The target is a bacterial octanoyltransferase.

Target sequence: MTSPTETETRAVTVLHAGQMDYTAAWARQRELGRMRSAGTIADTLMLVEHPHTYTFGSRPKPEQLLVPHETLAAQGVALVEADRGGDITYHGPGQIVGYPILKLSRYGGDVLRYLRMLEETIIAALAGYGIAGERIAGLTGVWVGGAKICAIGVKLSASGVTQHGFALNVNTDLRFFEQIIPCGIADRGVTSLERVLGSAPPRAEVEARVIAAFGRVFGAQME

Starting binder sequence: MESFLFFDQVIDGGEKFFIIYESEEDDDDDEIKIEKKILAIIDGDDEKAFKEEFYKLLDEKRR

In silico complex, binder last:
Amino acid sequence: MTSPTETETRAVTVLHAGQMDYTAAWARQRELGRMRSAGTIADTLMLVEHPHTYTFGSRPKPEQLLVPHETLAAQGVALVEADRGGDITYHGPGQIVGYPILKLSRYGGDVLRYLRMLEETIIAALAGYGIAGERIAGLTGVWVGGAKICAIGVKLSASGVTQHGFALNVNTDLRFFEQIIPCGIADRGVTSLERVLGSAPPRAEVEARVIAAFGRVFGAQME
Amino acid sequence: MESFLFFDQVIDGGEKFFIIYESEEDDDDDEIKIEKKILAIIDGDDEKAFKEEFYKLLDEKRR
């Protein structure tokens, strides 16, 4: 007899976390990930905004950050080493950060396809503003005019639950990206909805479009 | 302790690669500590090879 594993309509809880320090949000992701692995909560999309934070990824090197650590600490800018792909990056006010905490098997179980579904989500949201978001072969993220508008990095637990996710620049202060030298893409810039459109849409409107696009791409009821 | 896999897509010298990493988290008496290491490097044009290796490694972590 067939035992359907996922016979119910997919539901994803949207958690609007507001502004959270990066490490606090990371601890929250770990808590949610453990609960999802244990089956005590549904799939969750956590939306958050971070205070000024630089995160180092898979291969941290001191030269990737052009500003002394002491100067950044005096300004209240956080520095965090994270377990994600990619080099150093910036999170800060004006950026929508989304952390899906999903049992990936419910969505096909293919980590590359999952990454492409996150890209598709952002591309669909951008299309609502008349913006053609693009993929670049061999690079993650979503690009507009050759500049990255959304960074994407993911991680998967042994039990198949996702962490990390996407960071979409809405009215992000892109000057913070000028203080870093990411490896492998040094000749590509960053952009934002504000830079592309000439003015930033309201954050809540962009979040709503991202949530709706996520539901369509993942075939899920967003609650 | 829980193990995680993550990956990177990089371009180095005009060639594309997938890099598969492991991280382990230690959340005992200390603050979160992360140890990361490279497990594999795969031709960036070979998605089939990447997926095979990623899930082989993931299955090994379940044991």

Nothing here comes from measurement; every structure and outcome is a prediction.

## Mutant 1

What do F4W, F6Y, D27E and F54A do to the starting binder?

Predicted affinity decreases sharply, so the start is retained. No reliable complex emerges. Larger rings may fit poorly where binder Phe4 and Phe6 meet target Lys155, and alanine probably cannot match binder Phe54's reach to target Val111 and Leu156.

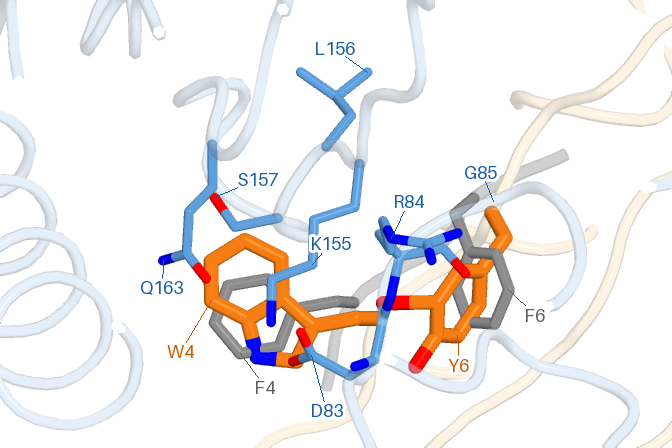
F6Y and F4W near target Asp83 and Lys155, with old side chains gray, new ones orange and target residues blue. Only one of the repeated predictions is pictured each time, with dashes for its possible hydrogen bonds; the text counts only contacts that most of the models share.

## Mutant 2

How does S3K, in the first strand, fare alone?

It ranks better and is carried forward. Lysine keeps serine's backbone hydrogen bond to target Ala158, while binder Ile34 gains contact with target Glu81. These contacts do not clearly explain the gain.

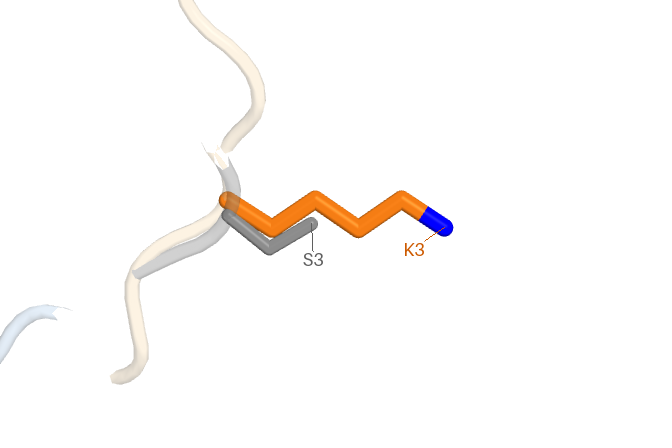
S3K, with no target residue near enough to draw.

## Mutant 3

What follows from adding D8E, D12I, F17Y and D26S?

Predicted affinity increases, and all four are kept. Binder Asp8 hydrogen-bonds to target Ser58 but lies near negatively charged Asp87; the longer Glu8 instead forms a salt bridge with target Arg59. That plausibly helps, as the other positions make little contact, though no replacement is isolated.

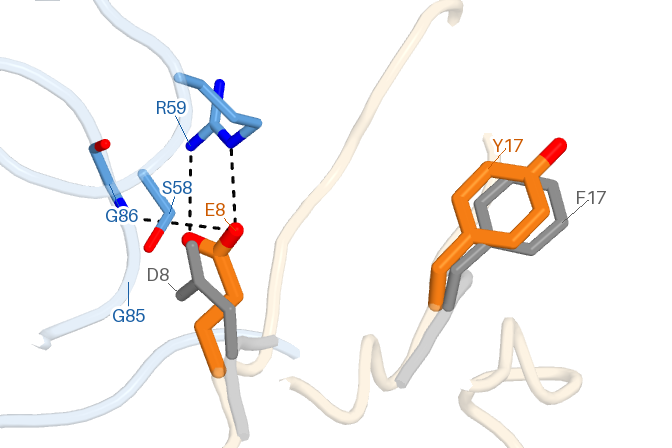
D8E and F17Y, with target Ser58, Arg59, Gly85 and Gly86.

## Mutant 4

How do K3L, E8Q, Q9S and I11T, all in the first strand, compare?

This mutant ranks worse than the best design so far. Neutral Gln8 loses the bridge to target Arg59, short Ser9 loses the hydrogen bond to target Arg116, and Thr11 gives up isoleucine's contact with target Leu139.

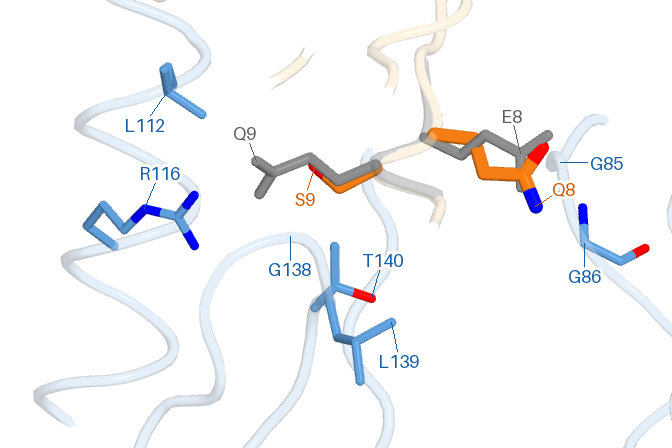
Q9S and E8Q near target Gly85, Arg116 and Gly138.

## Mutant 5

What about F4Y, Q9M, I11K and I32K?

The set is disfavored by the calculation. Binder Tyr4 gains a hydrogen bond to target Gln163, while Met9 loses one to target Arg116. The lysines may be the greater cost, forfeiting the isoleucines' packing against target Leu139, Trp26, Ala27 and Arg30.

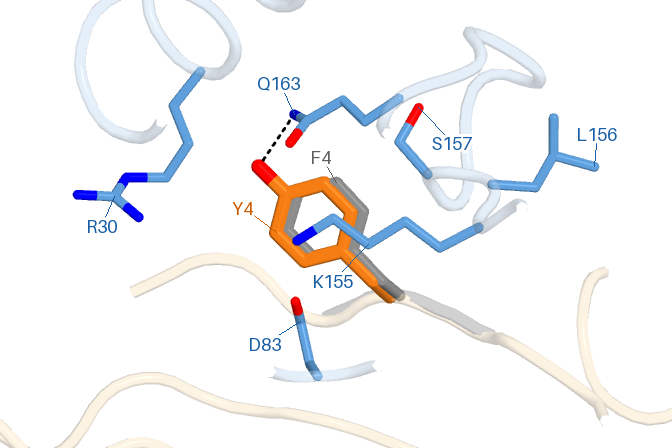
F4Y beside target Lys155, Ser157 and Gln163.

## Mutant 6

Where do K3E, F4L, F6N and V10T leave the design?

Predicted affinity is lower. Binder Phe6 spans target Ser58, Asp83, Arg84, Gly85 and Lys155, whereas the small, polar Asn6 reaches only the last. The binder shifts and loses its bridge to target Arg59, suggesting that the rings help seat the strand.

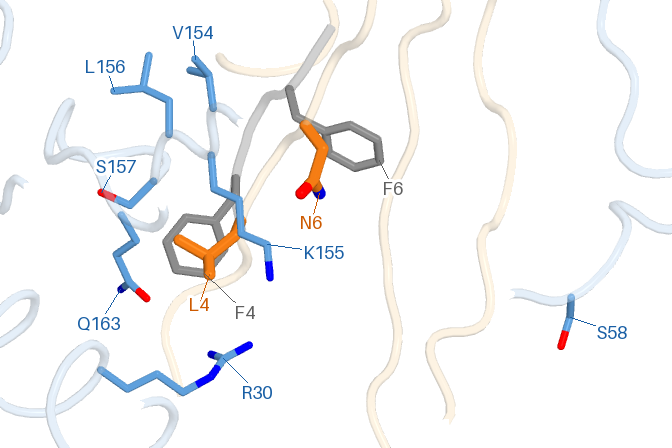
F4L and F6N near target Ser58, Lys155 and Gln163.

## Mutant 7

What happens with L5S and Q9W in the first strand, plus F54L and Y55R in the helix?

They are predicted to impair binding severely, leaving no trustworthy bound structure. Binder Phe54 and Tyr55 normally cover target Val111, so removing both rings may weaken hydrophobic packing.

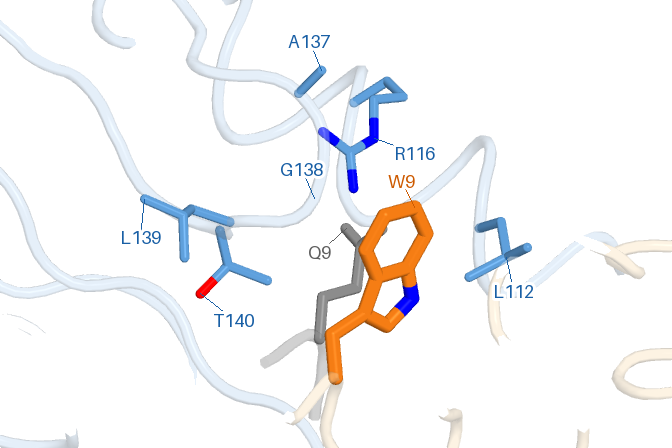
Q9W with target Leu112, Arg116 and Leu139.

## Mutant 8

How does the calculation treat F4D, E8A, K36I and E47G?

They are strongly disfavored, and the binder's placement is uncertain. Possible causes include losing the Phe4 ring and the charges that pair binder Glu8 and Lys36 with target Arg59 and Glu81.

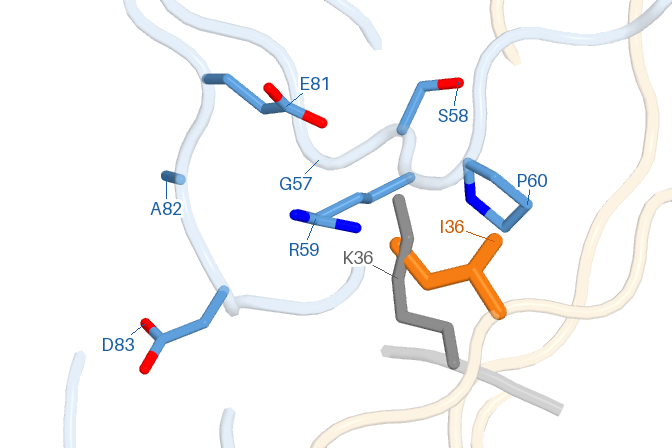
K36I near target Gly57, Glu81 and Asp83.

## Mutant 9

What comes of F4L, F7P, I11A and I32P?

The mutant ranks far worse, with no dependable complex to inspect. Proline lacks a backbone hydrogen-bond donor and may distort both strands. It also replaces binder Phe7, which rests against target Val111, Leu112, Leu115 and Val154.

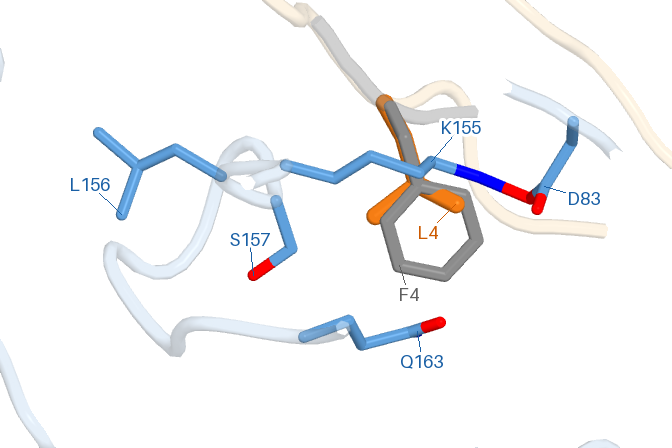
F4L beside target Lys155, Leu156 and Ser157.

## Mutant 10

And F4Y, E35K, I38E and K51L?

Predicted affinity is higher, making this the best design so far. Binder Tyr4 keeps the ring's packing and adds a hydrogen bond to target Gln163. Leu51 still touches target Asp110 without lysine's salt bridge, and positions 35 and 38 make no lasting contact. The hydroxyl may contribute, but all four replacements enter together.

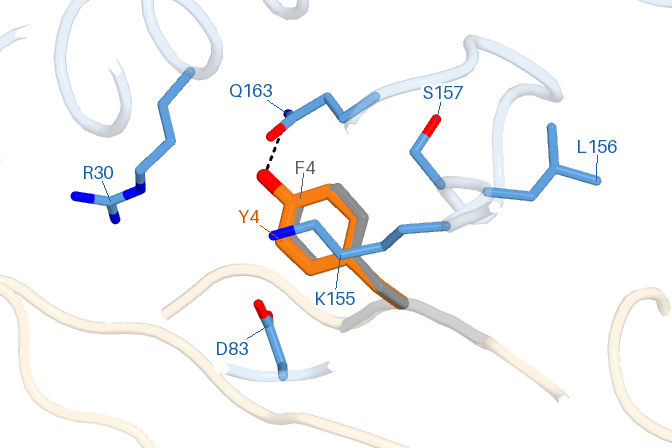
F4Y among target Lys155, Leu156 and Gln163.

## Mutant 11

What is the effect of E2Y, E8S, K36M and R62K?

Predicted affinity decreases greatly. The first three remove salt bridges to target Arg30, Arg34, Arg59 and Glu81, and binder Lys62 lacks arginine's hydrogen bond to target Ala158. Met36 lies against target Asp83 through Gly85, but packing apparently cannot replace so many polar links.

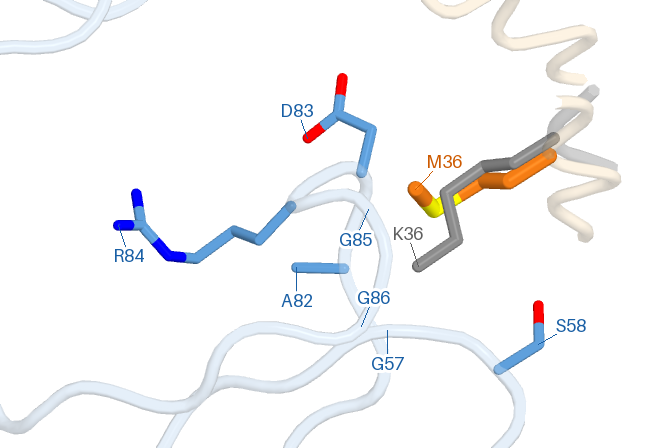
K36M near target Asp83, Arg84 and Gly85.

## Mutant 12

How do E2D, Q9Y, D27E and K61P fare?

Together they rank worse. Binder Tyr9 hydrogen-bonds to the backbone of target Gly138, but the shorter Asp2 loses the bridges to target Arg30 and Arg34. Binder Arg62 also releases target Ala158, perhaps because Pro61 disturbs the helix end.

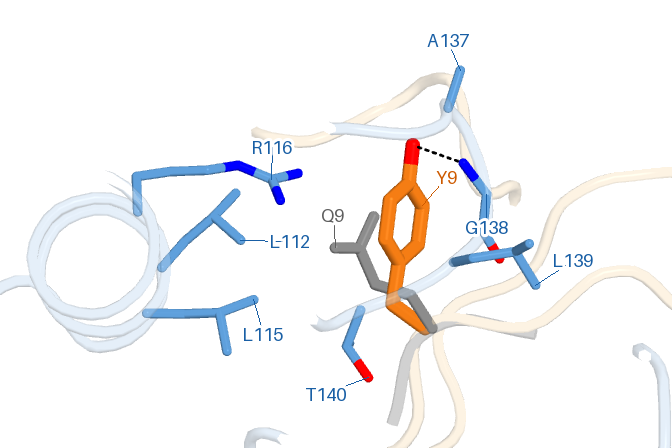
Q9Y beside target Arg116, Gly138 and Leu139.

## Mutant 13

What if Q9P, F18L, E25D and K36D are combined?

Predicted affinity is far lower, and no convincing binding arrangement is found. Binder Asp36 would put negative charge near target Glu81 and Asp83, where lysine is complementary, and Pro9 may disrupt the first strand.

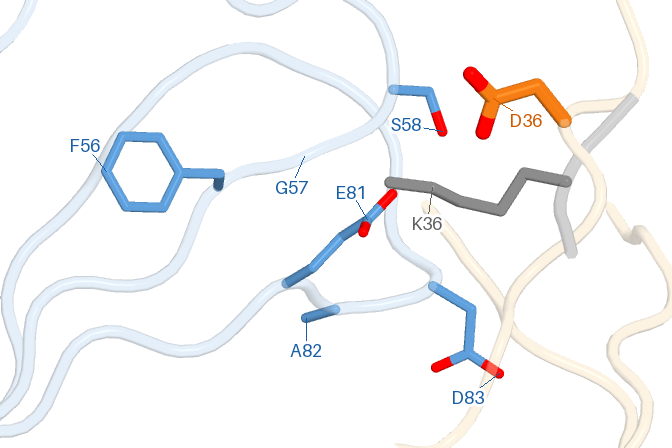
K36D laid onto the earlier design's pose, near target Glu81 and Asp83.

## Mutant 14

What do E2I, F7Y, L51S and Y55F bring?

They are predicted to impair binding. Binder Ile2 cannot form salt bridges, and Phe55 loses tyrosine's hydrogen bond to the backbone of target Val111. Binder Tyr7 loses contact with target Leu112 and Leu115, suggesting that a hydroxyl suits this nonpolar patch poorly.

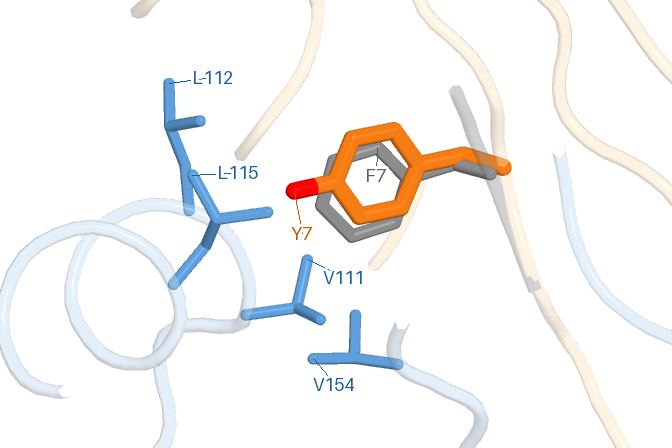
F7Y with target Val111, Leu112, Leu115 and Val154.

## Mutant 15

How does a mutant with Y4F, I11K, Y21F and F54Y rank?

It ranks worse. All three rings keep their packing partners, but binder Phe4 cannot hydrogen-bond to target Gln163, and Lys11 loses isoleucine's contact with target Leu139. Either loss could matter.

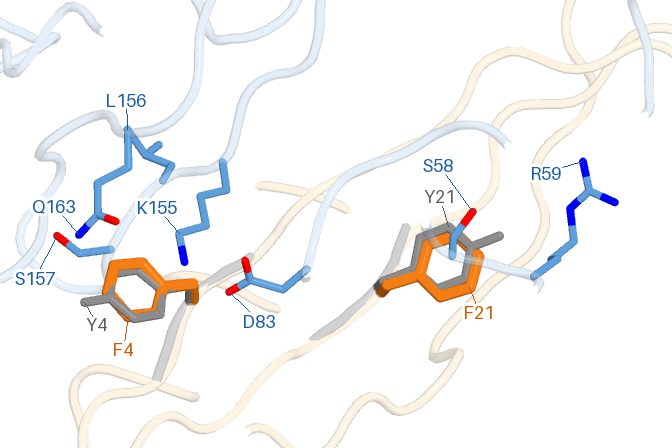
Y4F and Y21F near target Ser58, Lys155 and Gln163.

## Mutant 16

What results from E8R, I34M, E47M and F50Y?

The combination is heavily disfavored by the calculation, and its contacts cannot be read reliably. Binder Arg8 reverses the charge that pairs with target Arg59, so repulsion is one plausible cause.

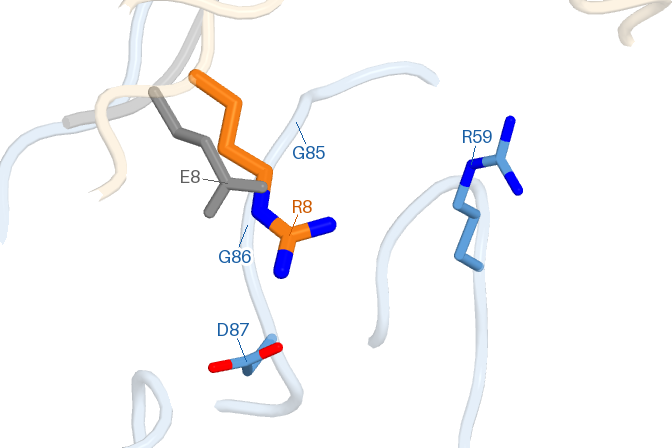
E8R near target Arg59, Gly86 and Asp87.

## Mutant 17

What does Q9M do by itself?

Predicted affinity is essentially unchanged, and binder Gln9 stays. Methionine loses the hydrogen bond to target Arg116 but lies against that residue and Gly138 through Thr140. The bond therefore seems dispensable when packing is preserved.

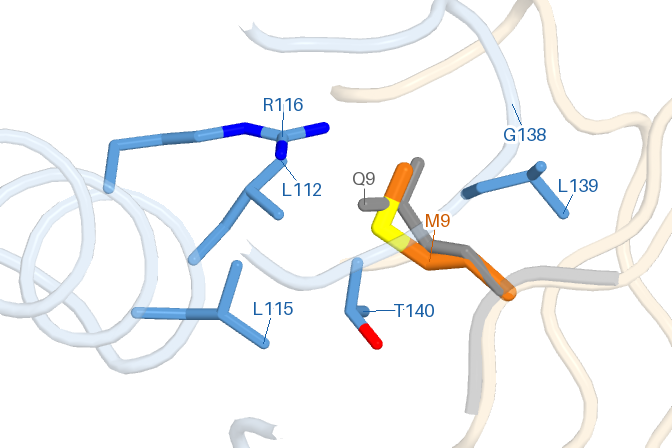
Q9M beside target Arg116, Leu139 and Thr140.

## Mutant 18

What does F50L, in the helix, do by itself?

Predicted affinity decreases. Binder Phe50 touches target Val111 and Leu112, while leucine reaches only Leu112. Binder Phe7 and Phe18 also lose contact with target Val154 and Leu112, respectively, suggesting that the larger ring supports its aromatic neighbors.

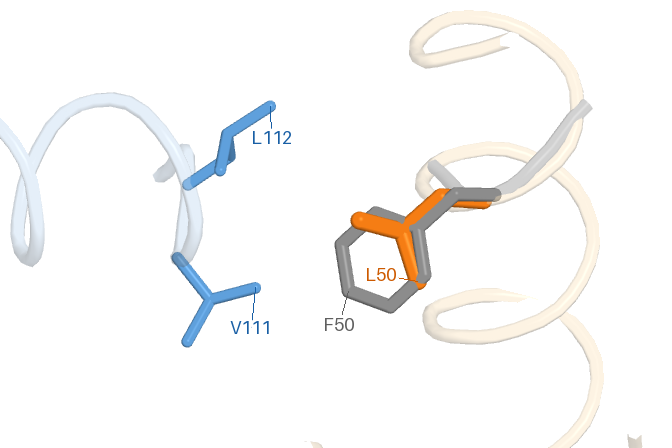
F50L against target Val111 and Leu112.

## The resulting design

Which design is best overall?

Mutant 10, which ranks far better than the start, carries S3K, F4Y, D8E, D12I, F17Y, D26S, E35K, I38E and K51L.

Its sequence: MEKYLFFEQVIIGGEKYFIIYESEESDDDDEIKIKKKELAIIDGDDEKAFLEEFYKLLDEKRR

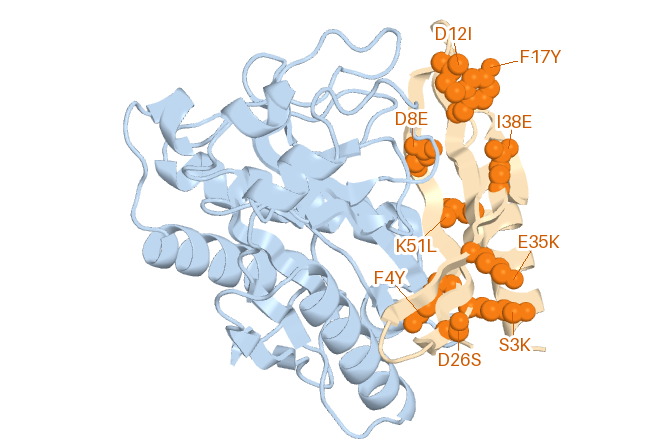
The whole final complex, with the target pale blue, the binder pale orange and side chains that differ from the start as orange spheres.

## What the target wants

What do the predictions favor in a binder?

They favor a strand whose backbone pairs with target Leu156 and Gly138 through binder Leu5 and Val10. It carries rings at positions 4 and 6, possibly best with tyrosine at 4. Binder Phe7, Phe50, Phe54 and Tyr55 cover the hydrophobic patch around target Val111, while Ile11 and Ile32 meet target Leu139 and Trp26. Position 9 accepts glutamine or methionine.

They also favor complementary charges: glutamates at binder positions 2 and 8 for target Arg30, Arg34 and Arg59, and lysine at 36 for target Glu81.

They argue against removing or reversing those charges, shrinking the aromatic side chains, putting lysine at 11 or 32, or placing proline in the strands. Most of these preferences are inferred from combined replacements; among the losses, only F50L is tested alone.